# Mutating a minibinder against a Micropruina SRPBCC protein

The surface this binder covered was a stretch of strands and loops beside a helix, with aromatic and aliphatic side chains lying among charged ones. It belongs to an SRPBCC domain-containing protein from an unclassified Micropruina. All structures and binding effects here were computed, and only experiments could confirm them.

Target sequence, possibly one domain of the protein: MTTVYTAELPIPVGAGAIWAVLVDPAQHTRLDDSGTVGTPVTEDLLSHAGQVFTMNMSWDDGTEVTRYRSDNHVTILVPQRSIAWMTALVGGPPLGWTWRYDLTPIDGGTEVTLTYDWTGTSEENIERFGVPNRTPEQLQATLLRLARLIAR

Starting binder, 69 residues: DKDLRRIVRKGKTLLKNSDQASTKQFEDAWDEIHTFAQDNKGKYNFKQILKLYSVLYDIAVTLEEIAAQ

The two are predicted to dock like this:
């Protein structure tokens, strides 16, 4: 049973430029042009594991758009190397899936790896939330948007 | 579901009459609706859960607007 998707993209810049985007919740909406990820409620830059960042979210089911808030619990933050978080509904417990970025130096730039891991998601939450709700192609598209944002 | 409709309606009614409601009424409604959502985990599908969290969203935005005045 597949429980993890990854995507990778070399970006021809140093890790610092990429990291500046990843730790800034205000930039996250620009990585997702579907309109799902909105503006942050908590505008602080991310600096350590244990932080929670709250995001305004929109979910479009094709007939209506529903606004809600998510809490994202940072589980890993190693400056310019790795950041990960677990998604929750605001005020509630983490739902069981993890988003993770890893930055690896390569000749001429940085290899960015995006990992979507739902190994820890209960059968109930898989059913309820339609997990996985992103495809490998969508992860790749996120990395391409990240590259475009940095190139500007 | 009768209980879901009742709690969602309660929140929406408060929002509709927001000019007559205190900050405390909004805070209490948020807590009540959020507690309902937590107590009934597993009972509702995603669309139903989002109805609850949409009302929570509107209350939170209303509270933020009040605090900014």
């Amino acid at each position: 049973m597949t429980t993890v998707y990854t995507a990778e993209l070399p970006i021809p810049v140093g890790a610092g430029a990429i990291w500046a985007v990843l730790v800034d919740p205000a930039q996250h909406t620009r990585l997702d042009d579907s309109g799902t990820v909105g503006t942050p409620v908590t505008e602080d830059l991310l600096s350590h594991a244990g932080q929670v960042f709250t995001m305004n979210m929109s979910w479009d089911d094709g007939t209506e758009v529903t606004r809600y808030r998510s809490d994202n619990h940072v589980t890993i933050l190693v400056p310019q190397r790795s950041i990960a978080w677990m998604t929750a509904l605001v005020g509630g417990p983490p739902l069981g899936w993890t988003w993770r970025y890893d930055l690896t130096p390569i000749d001429g730039g940085t290899e960015v790896t995006l990992t979507y891991d739902w190994t820890g998601t209960s059968e109930e939450n898989i059913e309820r939330f339609g997990v996985p709700n992103r495809t490998p192609e969508q992860l790749q598209a996120t990395l391409l948007r990240l590259a475009r944002l940095i190139a500007r | 579901d009768k209980d879901l409709r009742r709690i969602v309606r309660k929140g929406k009614t408060l929002l509709k009459n927001s000019d007559q409601a205190s900050t405390k009424q909004f805070e209490d409604a948020w807590d009540e609706i959020h507690t309902f959502a937590q107590d009934n985990k597993g009972k509702y599908n995603f669309k139903q859960i989002l109805k609850l969290y949409s009302v929570l969203y509107d209350i939170a935005v209303t509270l933020e607007e009040i605090a900014a005045q």

The helical binder made most of its contacts through its third helix. A script chose the mutations, and each design was compared with the template, meaning the best design up to that point.

1. I66R changed a residue late in the binder's third helix that had no steady contact with the target. Following this mutation, the binder was predicted to bind more weakly. The arginine made no lasting contact either, so the contacts did not explain the loss.

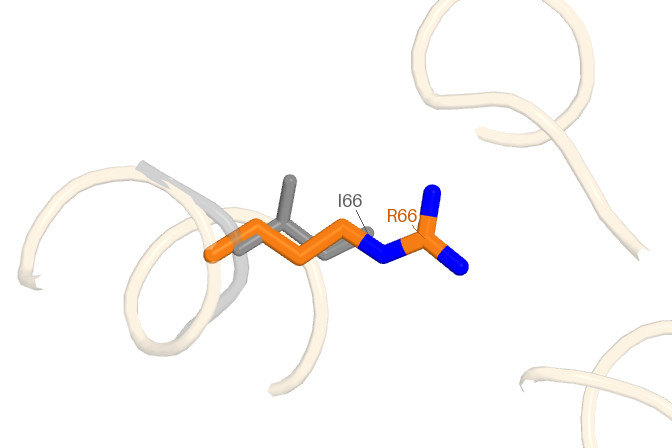
I66R, with no target residue close enough to draw; close-ups show the old side chain in gray, the new in orange and target residues in blue. These views use one predicted model apiece and draw its polar contacts as dashes; the text goes by what most predictions agree on, which may be fewer bonds.

2. Q25E altered a second-helix glutamine that had no regular partner on the target. Computed binding was essentially unaltered, and the template stayed. The glutamate also remained clear of the target, which probably made its charge unimportant.

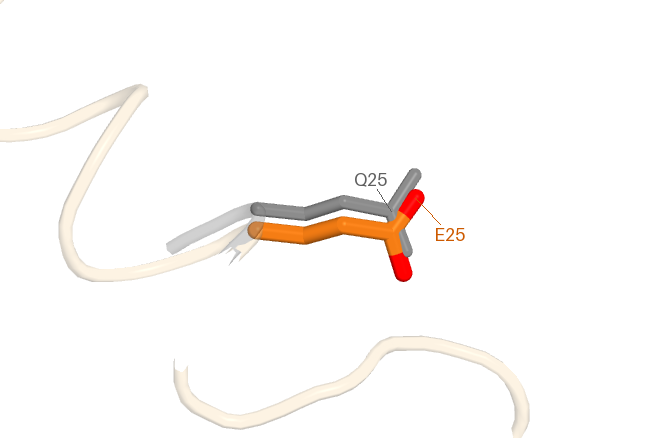
Q25E, with no target residue within drawing range.

3. L50W enlarged a third-helix leucine that rested against target W59 and Y68. Given this mutation, the binder was expected to bind far worse. No reliable pose emerged, perhaps because tryptophan's fused rings could not fit against those aromatics.

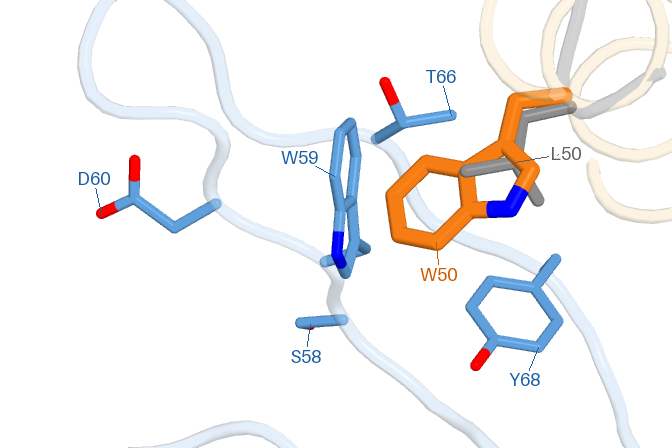
L50W overlaid on the template's pose, with target W59, T66 and Y68.

4. G42R put a long side chain on the second helix, where glycine only grazed target E124 and R128. Incorporating it left predicted affinity about the same. The arginine formed a salt bridge with E124 and a backbone hydrogen bond to R128, but ordering a flexible side chain may have cost as much as these returned. Glycine stayed.

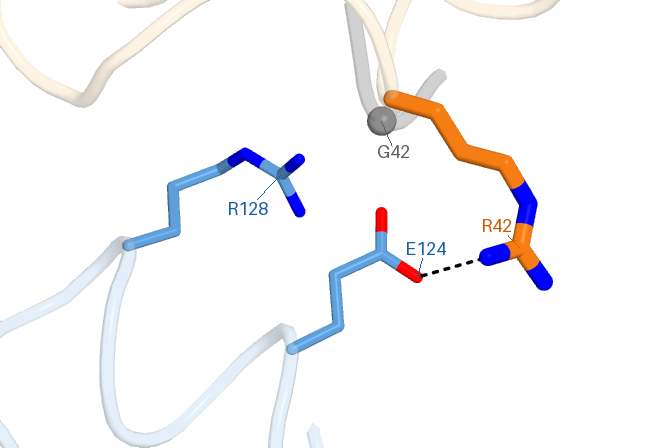
G42R with target E124 and R128.

5. Y57Q replaced a third-helix tyrosine lying across the target strand at R67, Y68 and R69. After this mutation, modelled binding was much weaker. The binder had no dependable pose, suggesting that the broad ring had helped to seat it.

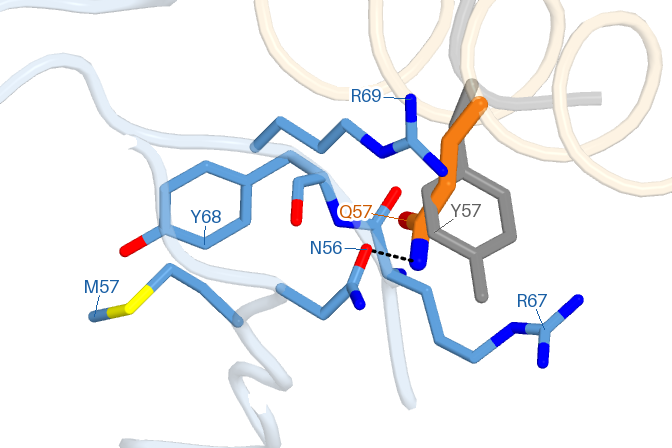
Y57Q with target R67, Y68 and R69.

6. Y53L changed the tyrosine one turn earlier, which packed against target L89 and V90. The calculation gave far weaker binding. Leucine kept those contacts and added target Y68, while binder A37 and Q38 met target G91. However, binder H34 lost its hydrogen bond to the V90 backbone, and binder I49 left target R128. The smaller side chain may have let the helices settle less favorably.

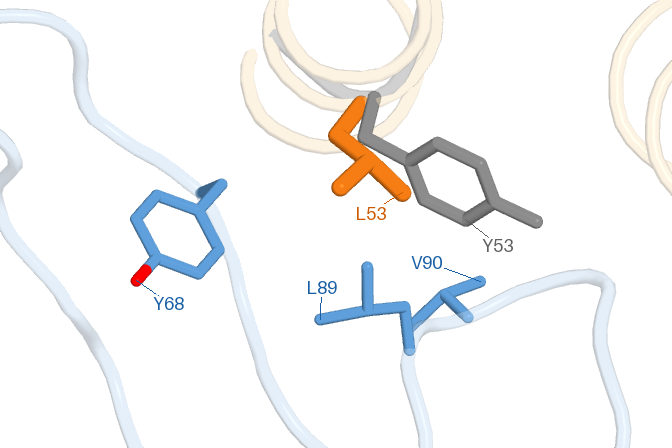
Y53L with target Y68, L89 and V90.

7. Y57E placed an acid where the binder's tyrosine covered target R67, Y68 and R69. With it, the binder was predicted to bind much worse, and no trustworthy pose was found. As with glutamine, the missing ring was the likely cause, and a charge complementary to the arginines did not compensate.

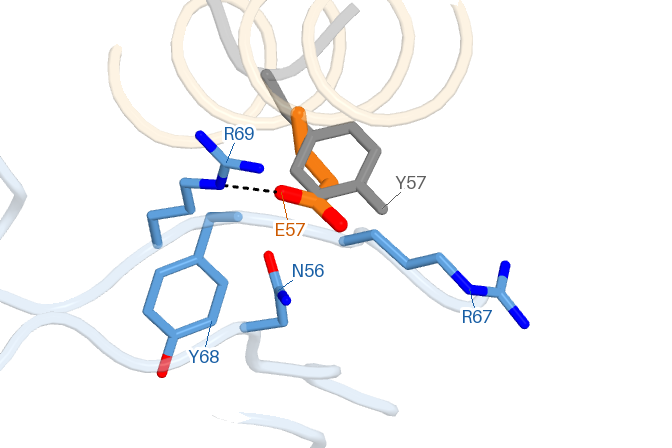
Y57E with target N56, R67, Y68 and R69.

8. F46Q swapped a phenylalanine near the start of the third helix, where it touched target W59 and F129. Incorporating glutamine boosted predicted affinity, and this design became the template. Q46 kept both contacts, while binder K47 gained packing against W59 and binder I49 against F129. Removing the bulky ring may have let these neighbors approach more closely.

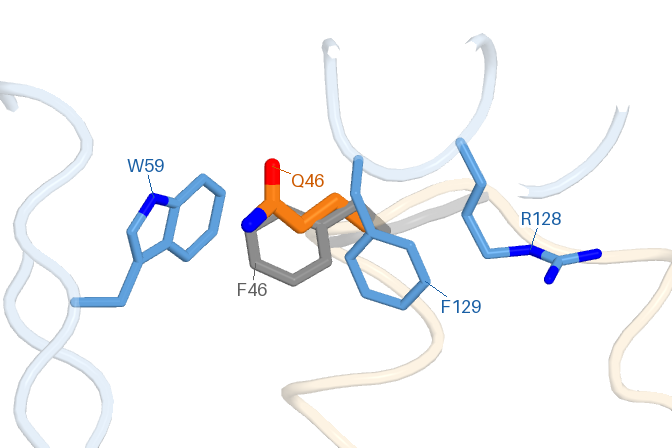
F46Q with target W59, R128 and F129.

9. E64R reversed the charge of a third-helix glutamate that formed a salt bridge with target R69. Following the swap, computed binding was far weaker. The complex had no convincing pose, plausibly because an attraction had become a repulsion between arginines.

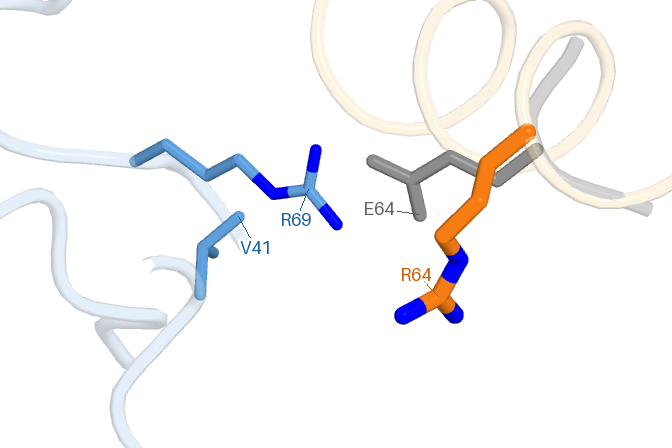
Binder mutation E64R overlaid on the template's pose, with target V41 and R69.

10. K41F replaced a second-helix lysine whose backbone hydrogen-bonded to target R128. The computed result was tighter binding, so F41 joined Q46 in the template. The phenylalanine kept that bond and packed against target L89, R128 and F129, although binder I49 lost touch with F129. An uncharged, hydrophobic side chain probably suited this spot better than a positive charge beside R128.

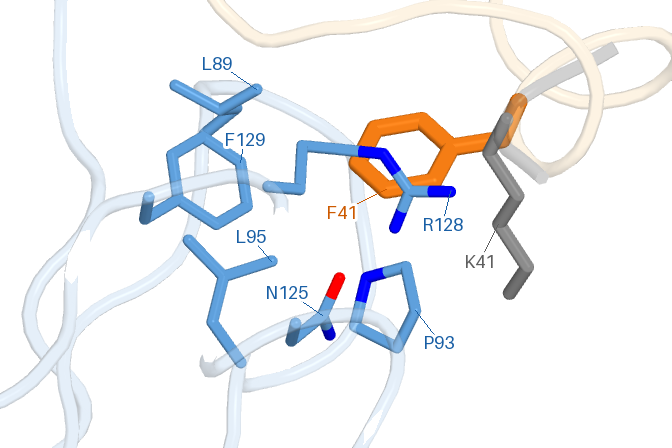
K41F with target L89, R128 and F129.

11. A60G trimmed a third-helix alanine that only brushed target R69. Given glycine, the binder was expected to bind no differently, and the template was retained. The contact remained marginal, so the methyl group had probably contributed little.

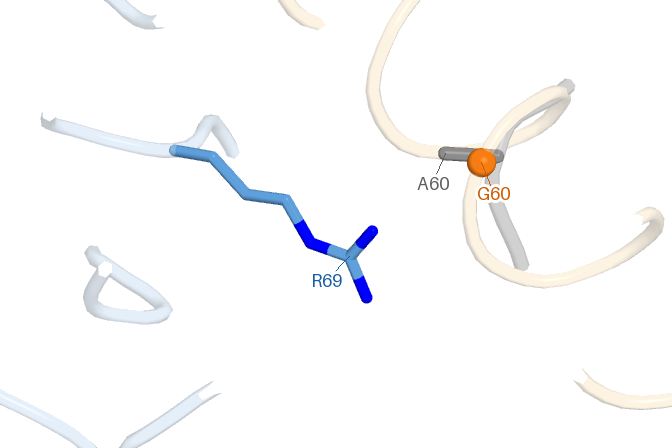
A60G with target R69.

12. G42W introduced a large aromatic at the binder glycine that skimmed target R128. Incorporating it did not appreciably alter predicted affinity, and glycine was kept. Tryptophan made a backbone hydrogen bond to R128 but found no packing partner. Together with G42R, this suggested a position largely indifferent to its side chain.

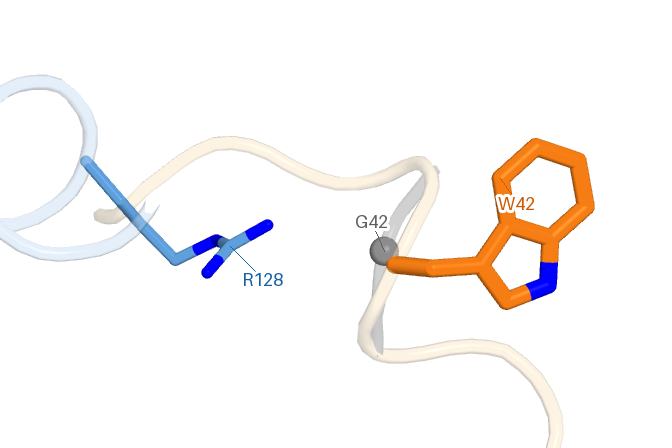
G42W with target R128.

13. F41M exchanged the binder ring that contacted target L89, R128 and F129 for a flexible hydrophobic chain. Afterward, modelled binding was about as strong as before, and F41 stayed. Methionine preserved the packing and backbone bond with R128 but lost the other contacts. The advantage over lysine therefore seemed not to require an aromatic ring.

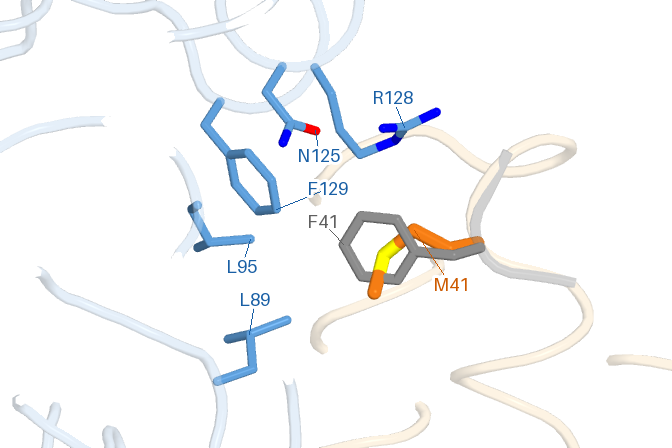
F41M with target L89, R128 and F129.

14. Q46V put a short, branched residue where the binder's glutamine met target W59 and F129. Computed binding was effectively unchanged, so Q46 remained. Valine touched both aromatics and target R128, while binder K47 lost its salt bridge to target E64. Glutamine's earlier benefit thus probably owed more to shedding the ring than to its amide.

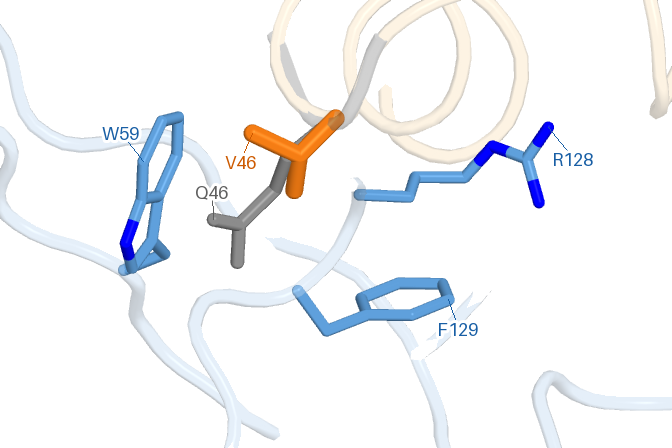
Q46V with target W59, R128 and F129.

15. L50Y placed a tyrosine at the binder leucine that sat against target W59 and Y68. With this mutation, the binder was expected to bind about equally well, and leucine was kept. Tyrosine retained those contacts, reached target L89 and F129, and hydrogen-bonded to Y68; binder G42 also gained a backbone bond to target R128. A single ring apparently fitted where tryptophan had not, though the template had changed in between. The extra contacts brought no clear reward.

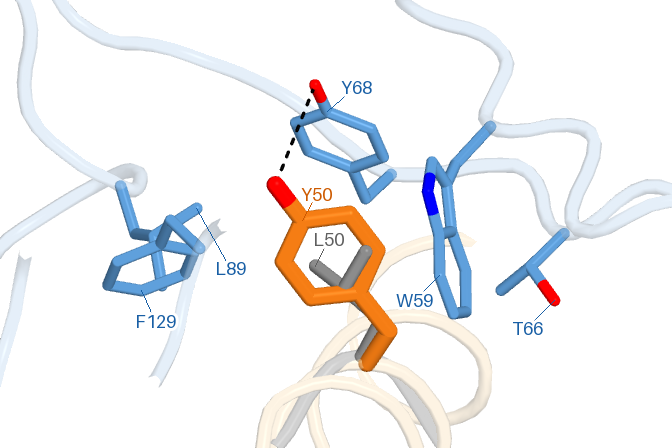
L50Y with target W59, Y68, L89 and F129.

16. I49N made a third-helix residue polar where isoleucine lightly touched target L89 and R128. Incorporating it sharply reduced predicted affinity. Asparagine still grazed R128, but binder F41 traded target L89 for L95 and lost its backbone bond to R128, while binder G42 gained one. Binder K47 also stopped packing against target W59. The isoleucine may have been holding its neighbors in position.

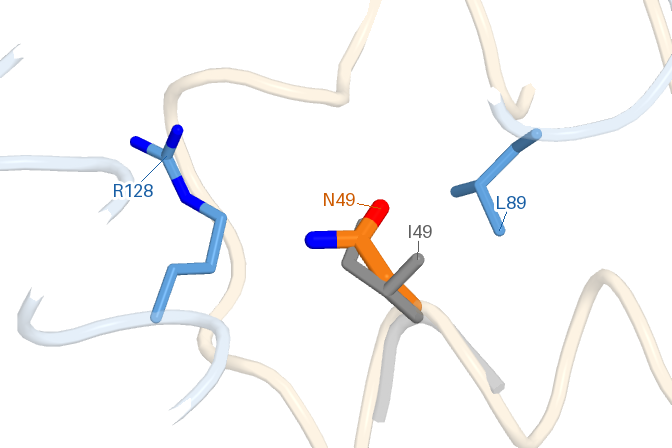
I49N with target L89 and R128.

17. Q46E added a negative charge to the binder residue touching target W59 and F129. Following it, predicted binding stayed about level, and the template stood. Glutamate contacted F129 and target R128 but left W59, and binder K47 lost both its W59 packing and its salt bridge to target D61. Attraction to R128 may have offset those losses.

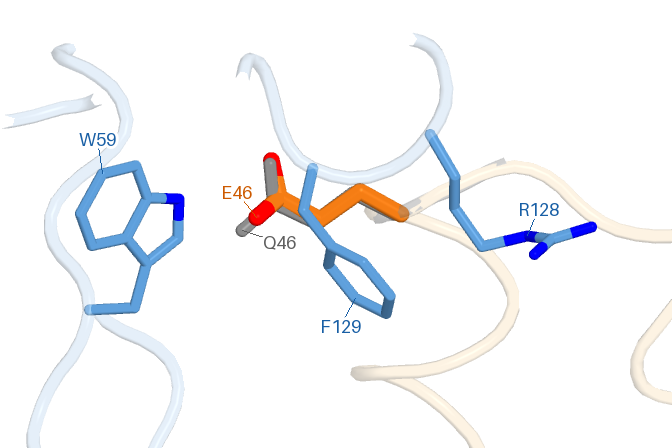
Q46E with target W59, R128 and F129.

The best design overall was design 10, carrying K41F+F46Q. It was predicted to bind far better than the starting binder, with a confidently modelled interface.

Final sequence: DKDLRRIVRKGKTLLKNSDQASTKQFEDAWDEIHTFAQDNFGKYNQKQILKLYSVLYDIAVTLEEIAAQ

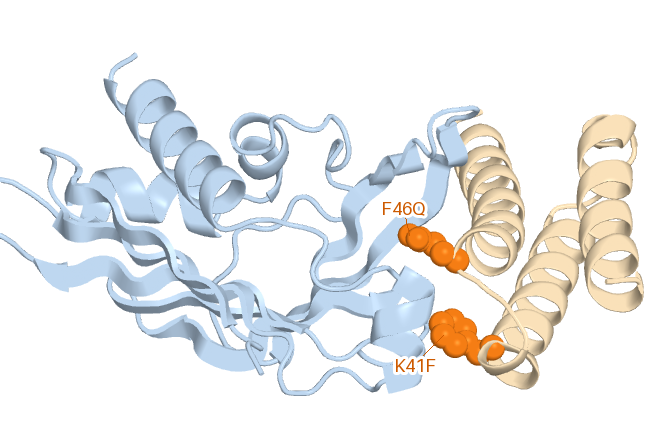
The final complex, with the target in pale blue, the binder in pale orange and the side chains that differ from the start as orange spheres.

For this target, the predictions favored tyrosines at binder positions 53 and 57, covering target L89 and V90 and the R67 to R69 strand, and an acid at binder position 64 facing target R69. Near target R128 and F129, they favored a hydrophobic residue at binder position 41, either phenylalanine or methionine, and something smaller than phenylalanine at 46, where glutamine, valine and glutamate performed alike. Binder position 50 accepted leucine or tyrosine against target W59 and Y68, and 49 preferred isoleucine to asparagine despite its light contact.

Binder H34, Y44 and K47 completed the interface through hydrogen bonds to target V90 and R128 and salt bridges to target D61 and E64, but they were never mutated. Binder positions 25, 42 and 60 tolerated the changes tried. The predictions argued against removing either ring at 53 or 57, and against tryptophan at 50, asparagine at 49, and arginine at 64 or 66.